Engineer: How does a small helical binder grip a site made of strands and loops, where greasy side chains lie among polar groups and exposed backbone? The target is a DUF4440 domain-containing protein from Pseudomonas.

Target sequence: MTNTASLTSESSKIFQVLSAYHAAMVEADTIELEHLLEVDYSLVHITGYLQPKQEWLDLVVSGNFNYHRIELDQNSLEISVAGINATVKGRGIFDATINGMNAPWKLKFSLQLRKHGDHWKLAKAHYATFG

The starting minibinder, 65 residues long: LKNYKFKTAKQREVYERMLENLPDMIEDYLEDNGIDPDSPEAEARVEEYLEELDLHFEAMFPDLN

Predicted structure:
Amino acid sequence: MTNTASLTSESSKIFQVLSAYHAAMVEADTIELEHLLEVDYSLVHITGYLQPKQEWLDLVVSGNFNYHRIELDQNSLEISVAGINATVKGRGIFDATINGMNAPWKLKFSLQLRKHGDHWKLAKAHYATFG
Amino acid sequence: LKNYKFKTAKQREVYERMLENLPDMIEDYLEDNGIDPDSPEAEARVEEYLEELDLHFEAMFPDLN
Repeated sequence: MTNTASLTSESSKIFQVLSAYHAAMVEADTIELEHLLEVDYSLVHITGYLQPKQEWLDLVVSGNFNYHRIELDQNSLEISVAGINATVKGRGIFDATINGMNAPWKLKFSLQLRKHGDHWKLAKAHYATFG
Repeated sequence: LKNYKFKTAKQREVYERMLENLPDMIEDYLEDNGIDPDSPEAEARVEEYLEELDLHFEAMFPDLN
């Protein structure tokens, strides 16, 4: 009984959050990132390390996590919505200098989002490698 | 994986957790890429994966260099 137009509307909002999130990473706009992220947001790196939000934001603002360009494989994007929860899965090339090491990092991601009123925020990111 | 000299407890804890989980991480990697774990290809692909893990760990903790 779910309206396809309604699901498309939520998916469009989620895609806009994904786009804003990656743009803010590239611009090192931690003020915008604070707006897009939940208070207890965290990310899990391919090593299995769960990095707290503030640790990651400090590295972004300092330039120690410097994202130059994020190129997504648009055909890999999968958006799933279930009530106030959503998941975005995808992969891309994250061209970044991480603590002085520059590489085209091949990352696949699973992002968890939660809805707050009429807008979505990122709750958790999980990264792995592909290829 | 390389042998590192850790400078902080955090570095050691992350590395030890990675080692503890490594067999499962390797199994997941091979499965995700459709690689038969008994194949000759698997050995080379696991070596590449371990090198990738070392790069990420070193990027996270640059004072290990």

Analyst: It has to cover the nonpolar surface while leaving polar groups with partners or water. At the start, the binder's first helix meets target T47, Y49, E55 and K108, while its second lies against target I46, I98, M101, W105 and T129. Every structure and outcome here is computed, and none is confirmed by experiment.

Engineer: With that design as the template, what does K10Y+M18L+L55A+A59M do?

Analyst: Predicted affinity decreases sharply. In the template, binder K10 engages target Y49 and E55, M18 rests on target T47, and L55 and A59 cover target M101. The variant has no reliable bound arrangement, so its contacts cannot single out a swap.

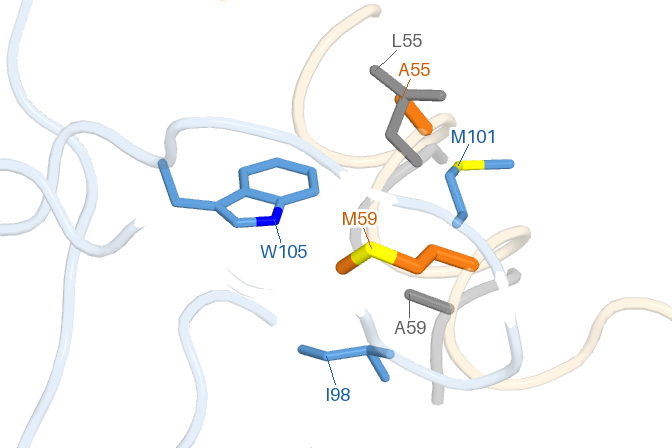
Binder swaps A59M and L55A beside target I98, M101 and W105, with old side chains gray, new ones orange and target residues blue. These views use one predicted model apiece and draw its polar contacts as dashes; the text follows the consensus of the predictions, so the two can differ.

Engineer: What about F57G, in the second helix?

Analyst: It is predicted to be strongly deleterious. Binder F57 only grazes target T47, yet with glycine the binder cannot be placed with confidence. The ring may support the binder's own fold, and flexible glycine may loosen the helix here.

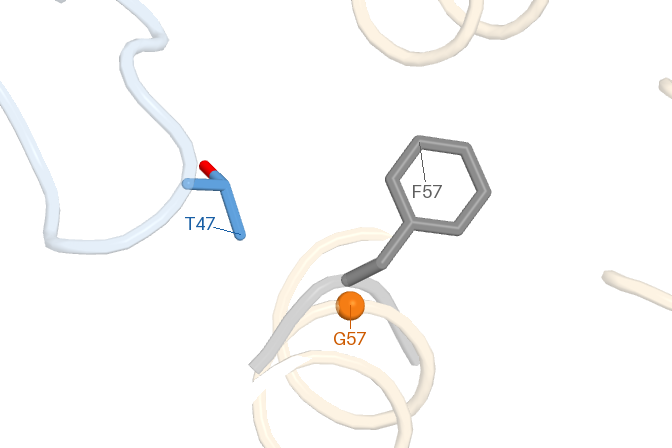
Binder swap F57G near target T47.

Engineer: And reversing a charge with K10E?

Analyst: That is predicted to weaken binding. Glutamate still hydrogen bonds to target Y49, but the lysine's salt bridge with target E55 gives way to neighboring negative charges, which probably repel. Binder R45 also loses its hydrogen bond to the backbone of target G131.

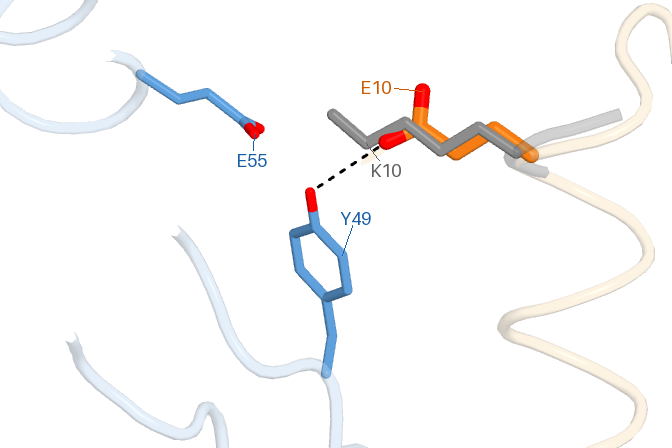
Binder swap K10E with target Y49 and E55.

Engineer: How does E31A+H56G fare?

Analyst: Predicted affinity increases, and this becomes the template. Binder position 31 has no lasting target contact either way. H56 lies against target I46 and W105, whereas glycine only skims them, and the bond from binder R45 to target G131 disappears. Removing the bulky ring may let the helix settle more comfortably, though the trial does not separate the swaps.

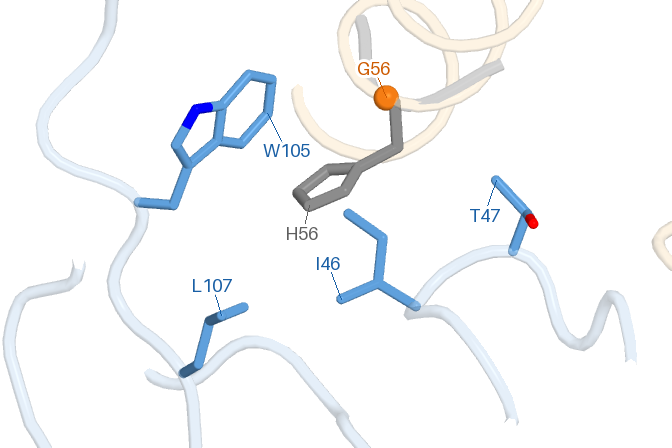
Binder swap H56G among target I46, T47, W105 and L107.

Engineer: What comes of M18I, in the first helix?

Analyst: It gives a poorer predicted binder. Both side chains touch target T47, but elsewhere binder Y29 leaves target F130, L53 leaves target I46, and N33 loses its hydrogen bond to the backbone of target G131. Isoleucine branches close to the backbone, which may shift how the helix sits.

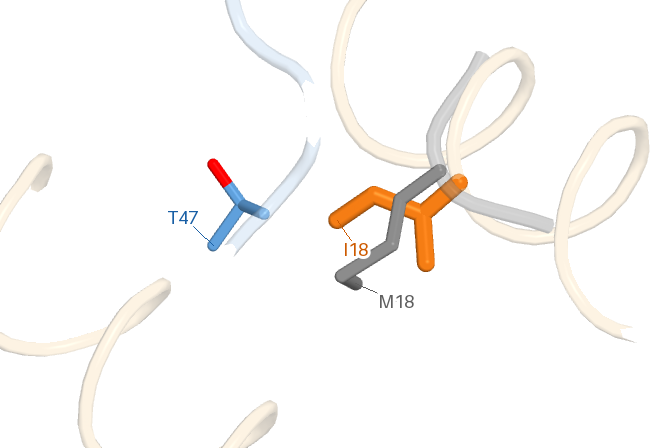
Binder swap M18I beside target T47.

Engineer: And M60L, at the end of the second helix?

Analyst: This swap is predicted to boost binding and is carried forward. Leucine keeps methionine's contacts with target H45 and Y49 and adds target T47. That fit apparently outweighs losing a backbone hydrogen bond to target N99 and the contact between binder Y29 and target F130.

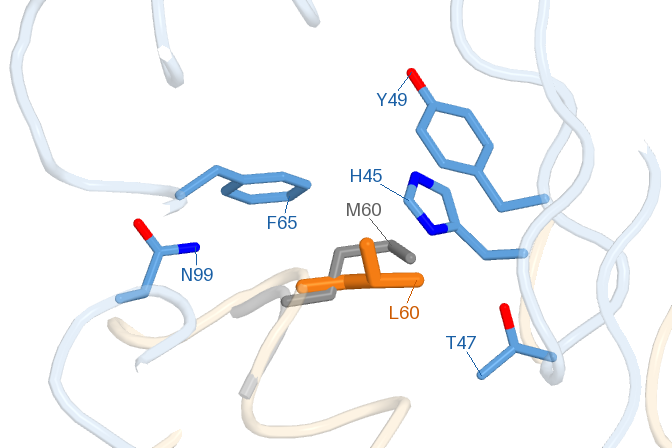
Binder swap M60L with target H45, T47, Y49, F65 and N99.

Engineer: What happens with R45A+L60V?

Analyst: Predicted affinity decreases. Alanine gives up binder R45's faint contact with target G131. Valine holds target H45 and Y49 but loses T47, although binder F57 and F61 gain contacts in that area. Valine may be too short, but R45A could share the blame.

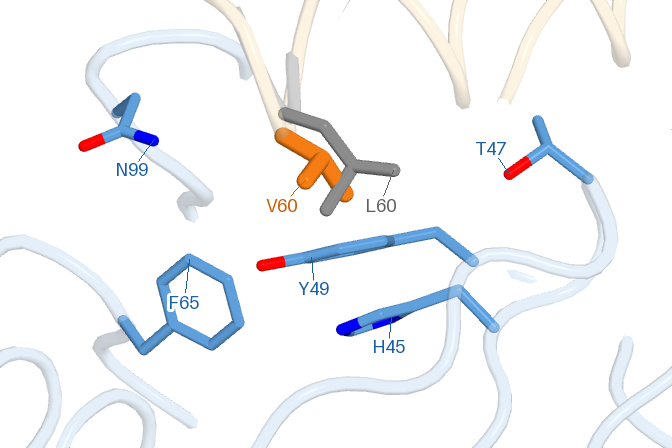
Binder swap L60V near target H45, T47 and Y49.

Engineer: What does L55I do?

Analyst: It is predicted to be neutral, so the template stays. Leucine leans on target M101, and isoleucine reaches target W105 as well, with no evident return from the added contact.

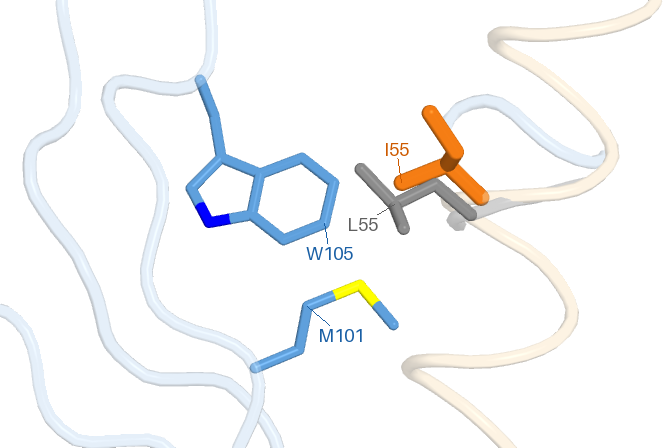
Binder swap L55I beside target M101 and W105.

Engineer: How about Y49H+L55I+F57Q+A59H, where Y49 is the binder's own?

Analyst: The set is predicted to diminish binding greatly. In the template, binder Y49 meets target T129 and A59 nestles against target I98, M101 and W105, but the variant yields no trustworthy complex. Since L55I is tolerated alone, suspicion falls on the other swaps or their combination.

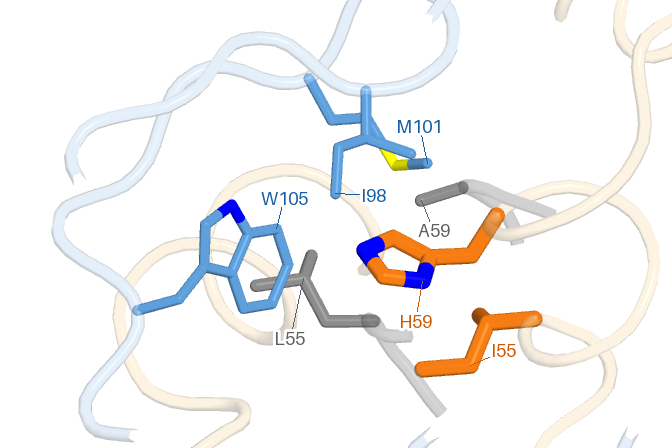
Binder swaps A59H and L55I with target I98, M101 and W105.

Engineer: And G56A+P62A?

Analyst: This is a poorer predicted binder. A56 rests on target I46, which glycine only brushes, while A62 in the binder's loop loses most of proline's contact with target N99. Either crowding at 56 or the loss of the rigid proline could be responsible.

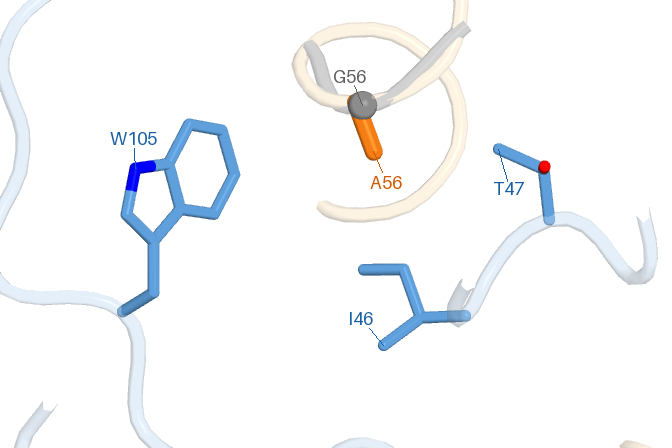
Binder swap G56A near target I46, T47 and W105.

Engineer: What about L55A by itself?

Analyst: Predicted affinity is essentially unchanged, and leucine stays. Alanine hardly reaches target M101, so leucine's contact there seems dispensable. L55A alone is therefore unlikely to explain the first trial.

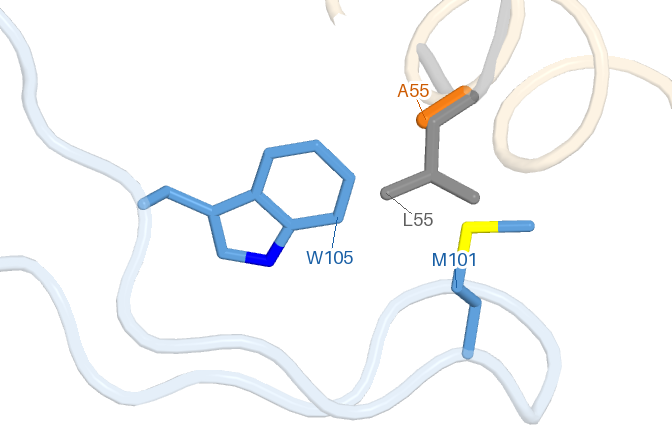
Binder swap L55A beside target M101 and W105.

Engineer: How does M25F fare, in the first helix?

Analyst: It is predicted to strengthen binding and joins the template. Methionine just grazes target I46, whereas phenylalanine lies against target T47. Binder Y29 gains contact with target F130 and a hydrogen bond to the backbone of target G131, and binder D32 settles against target K108. The broad, rigid ring may seat this whole stretch of helix.

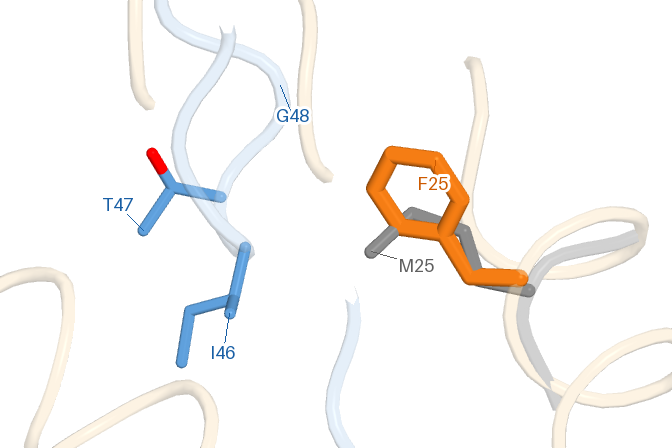
Binder swap M25F with target I46, T47 and G48.

Engineer: What follows from R45E+E52D+E58R+L60M?

Analyst: Predicted affinity decreases steeply. E45 loses arginine's hydrogen bond to the backbone of target G131, present in this template, and the shorter D52 barely reaches target T129. Binder Y29 and N33 also lose their bonds to target G131, despite new contacts elsewhere. Positions 58 and 60 keep their partners, though L60M undoes an earlier gain. Disruption around the target's C-terminus plausibly contributes.

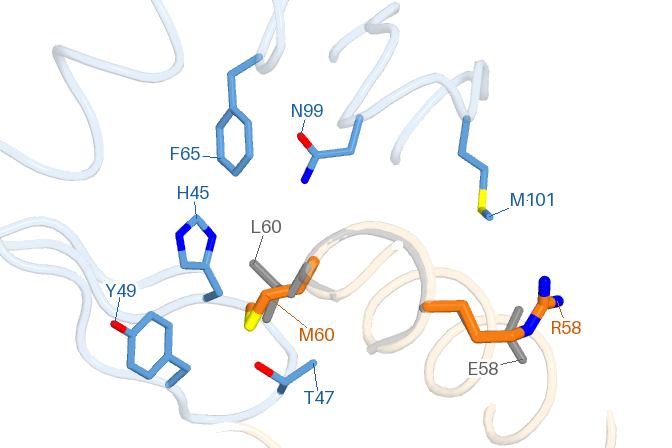
Binder swaps L60M and E58R near target H45, T47, Y49 and M101.

Engineer: And L53R+L55F?

Analyst: The pair is predicted to be severely deleterious. Binder L53 covers target I46 in the template, and L55 covers target M101 and W105, but no dependable placement emerges after the swaps. A charge against nonpolar I46 would be costly, though this trial cannot assign the cause.

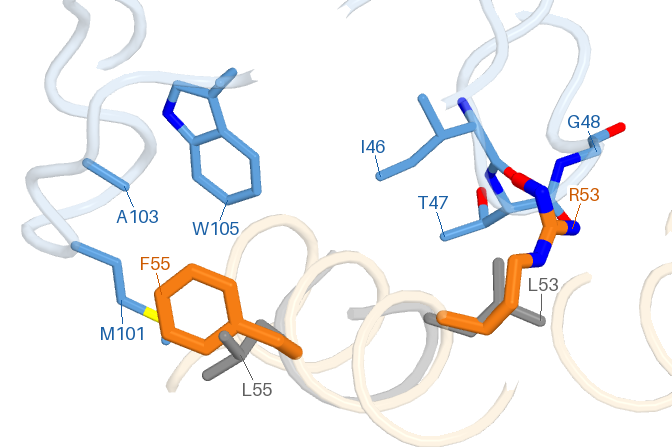
Binder swaps L53R and L55F with target I46, T47, M101 and W105.

Engineer: What does R17Q+Y49L+E52Q+L55F do?

Analyst: It gives a better predicted binder, which becomes the template. Q52 keeps glutamate's contact with target T129 and adds hydrogen bonds to it and to the backbone of target G131. F55 spreads over target A103 as well as M101 and W105. Binder position 17 stays off the interface, L49 mostly withdraws from target T129, and Y29, N33 and R45 lose their bonds to target G131. No swap can take sole credit, but F55 is evidently acceptable here, which points toward L53R in the previous trial.

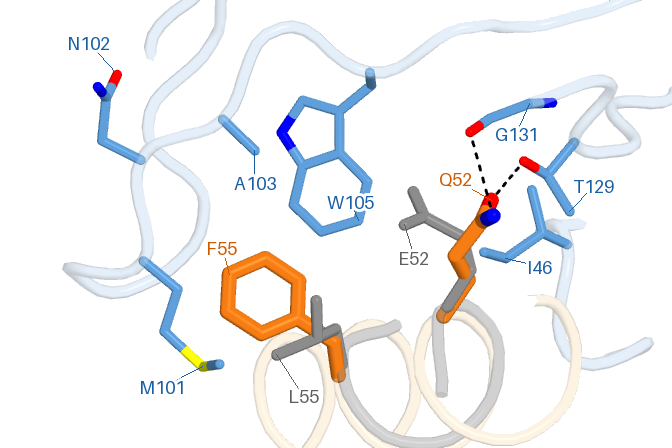
Binder swaps L55F and E52Q among target M101, A103, W105, T129 and G131.

Engineer: What about M18L alone?

Analyst: Predicted binding holds level, and methionine remains. Leucine touches target T47 just as methionine does. Given the earlier isoleucine result, this position may accept nonpolar chains provided they do not branch next to the backbone.

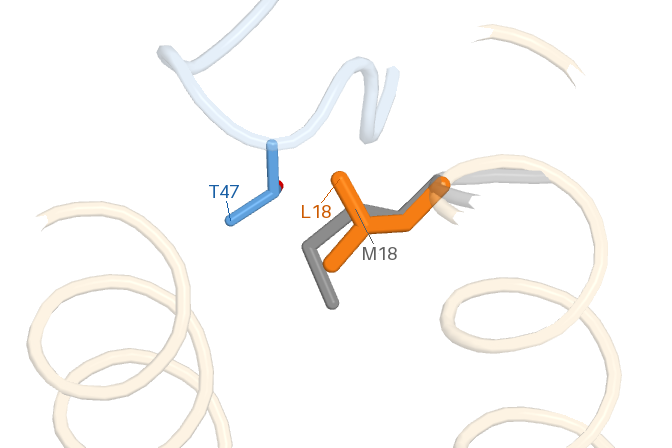
Binder swap M18L beside target T47.

Engineer: And A59W?

Analyst: It is predicted to weaken binding drastically. Tryptophan retains alanine's contacts with target I98, M101 and W105 and the backbone hydrogen bond to target N99. However, binder Q52 loses its bond to target G131, and F55 leaves target A103. The large ring probably props the helix away, consistent with the poor trials containing methionine or histidine here.

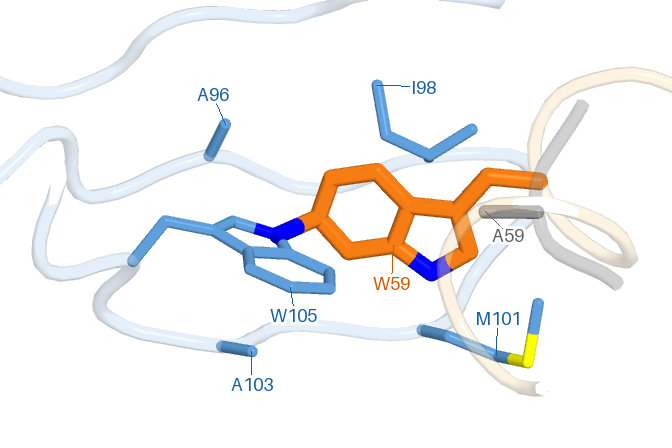
Binder swap A59W with target I98, M101, A103 and W105.

Engineer: What comes of adding a hydroxyl with F55Y?

Analyst: The swap is predicted to be neutral and is not kept. Tyrosine stays on target M101 and W105, trading contact with target A103 for a hydrogen bond to the backbone of target N102. The changes may cancel.

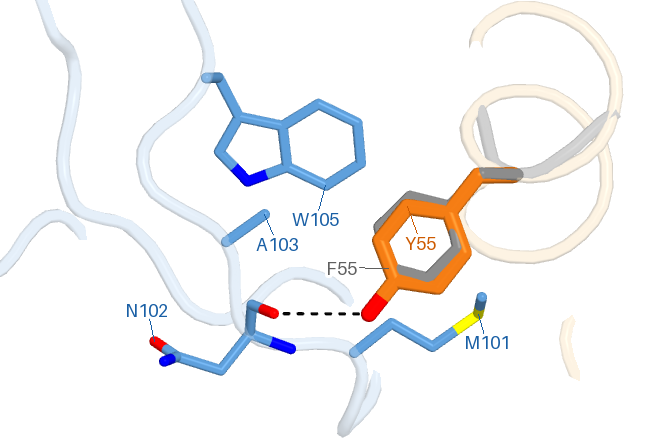
Binder swap F55Y near target M101, N102, A103 and W105.

Engineer: How does Q52H fare?

Analyst: Predicted affinity is about the same, so glutamine stays. Histidine loses the hydrogen bond to target T129, but lies against target T129 and G131 and still bonds to the latter's backbone. Both side chains can donate hydrogen bonds, which may make them interchangeable.

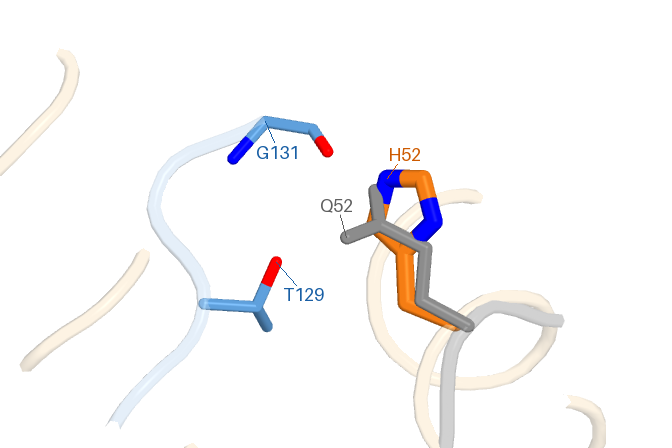
Binder swap Q52H beside target T129 and G131.

Engineer: Which design is best overall?

Analyst: The template carrying R17Q+M25F+E31A+Y49L+E52Q+L55F+H56G+M60L. It is a far better predicted binder than the start, with a confidently modelled interface.

Its sequence: LKNYKFKTAKQREVYEQMLENLPDFIEDYLADNGIDPDSPEAEARVEELLEQLDFGFEALFPDLN

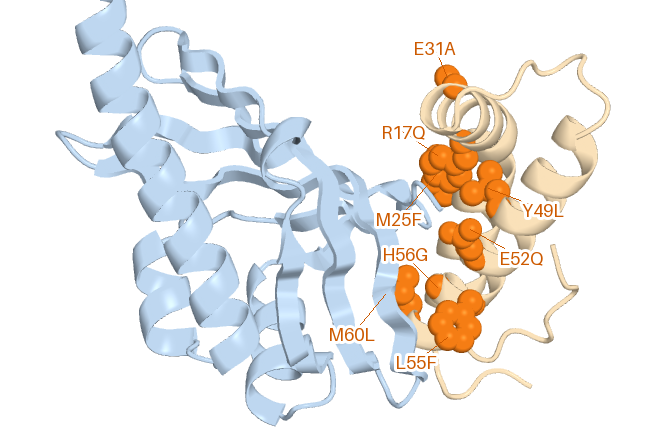
The whole final complex, with the target pale blue, the binder pale orange and side chains that differ from the start as orange spheres.

Engineer: So what does this target want from a binder?

Analyst: The predictions favor nonpolar cover for target H45, I46, T47 and Y49, supplied by binder V14, M18, F25, L53 and L60. Phenylalanine at 25 and leucine at 60 have the clearest support, since each helps on its own. They also favor small residues on the second helix: alanine at 59, against target I98, M101 and W105, and, less certainly, glycine at 56.

Around that center, binder K10 pairs with target E55 and binder D32 with target K108. Binder Y29 and a glutamine or histidine at 52 meet the target's end, from T129 to G131. Position 55, over target M101, accepts side chains from alanine to aromatics.

The predictions argue against a negative charge at 10, isoleucine at 18, glycine in place of F57 and bulk at 59. On the weaker evidence of combined swaps, they also disfavor arginine at 53 and valine at 60.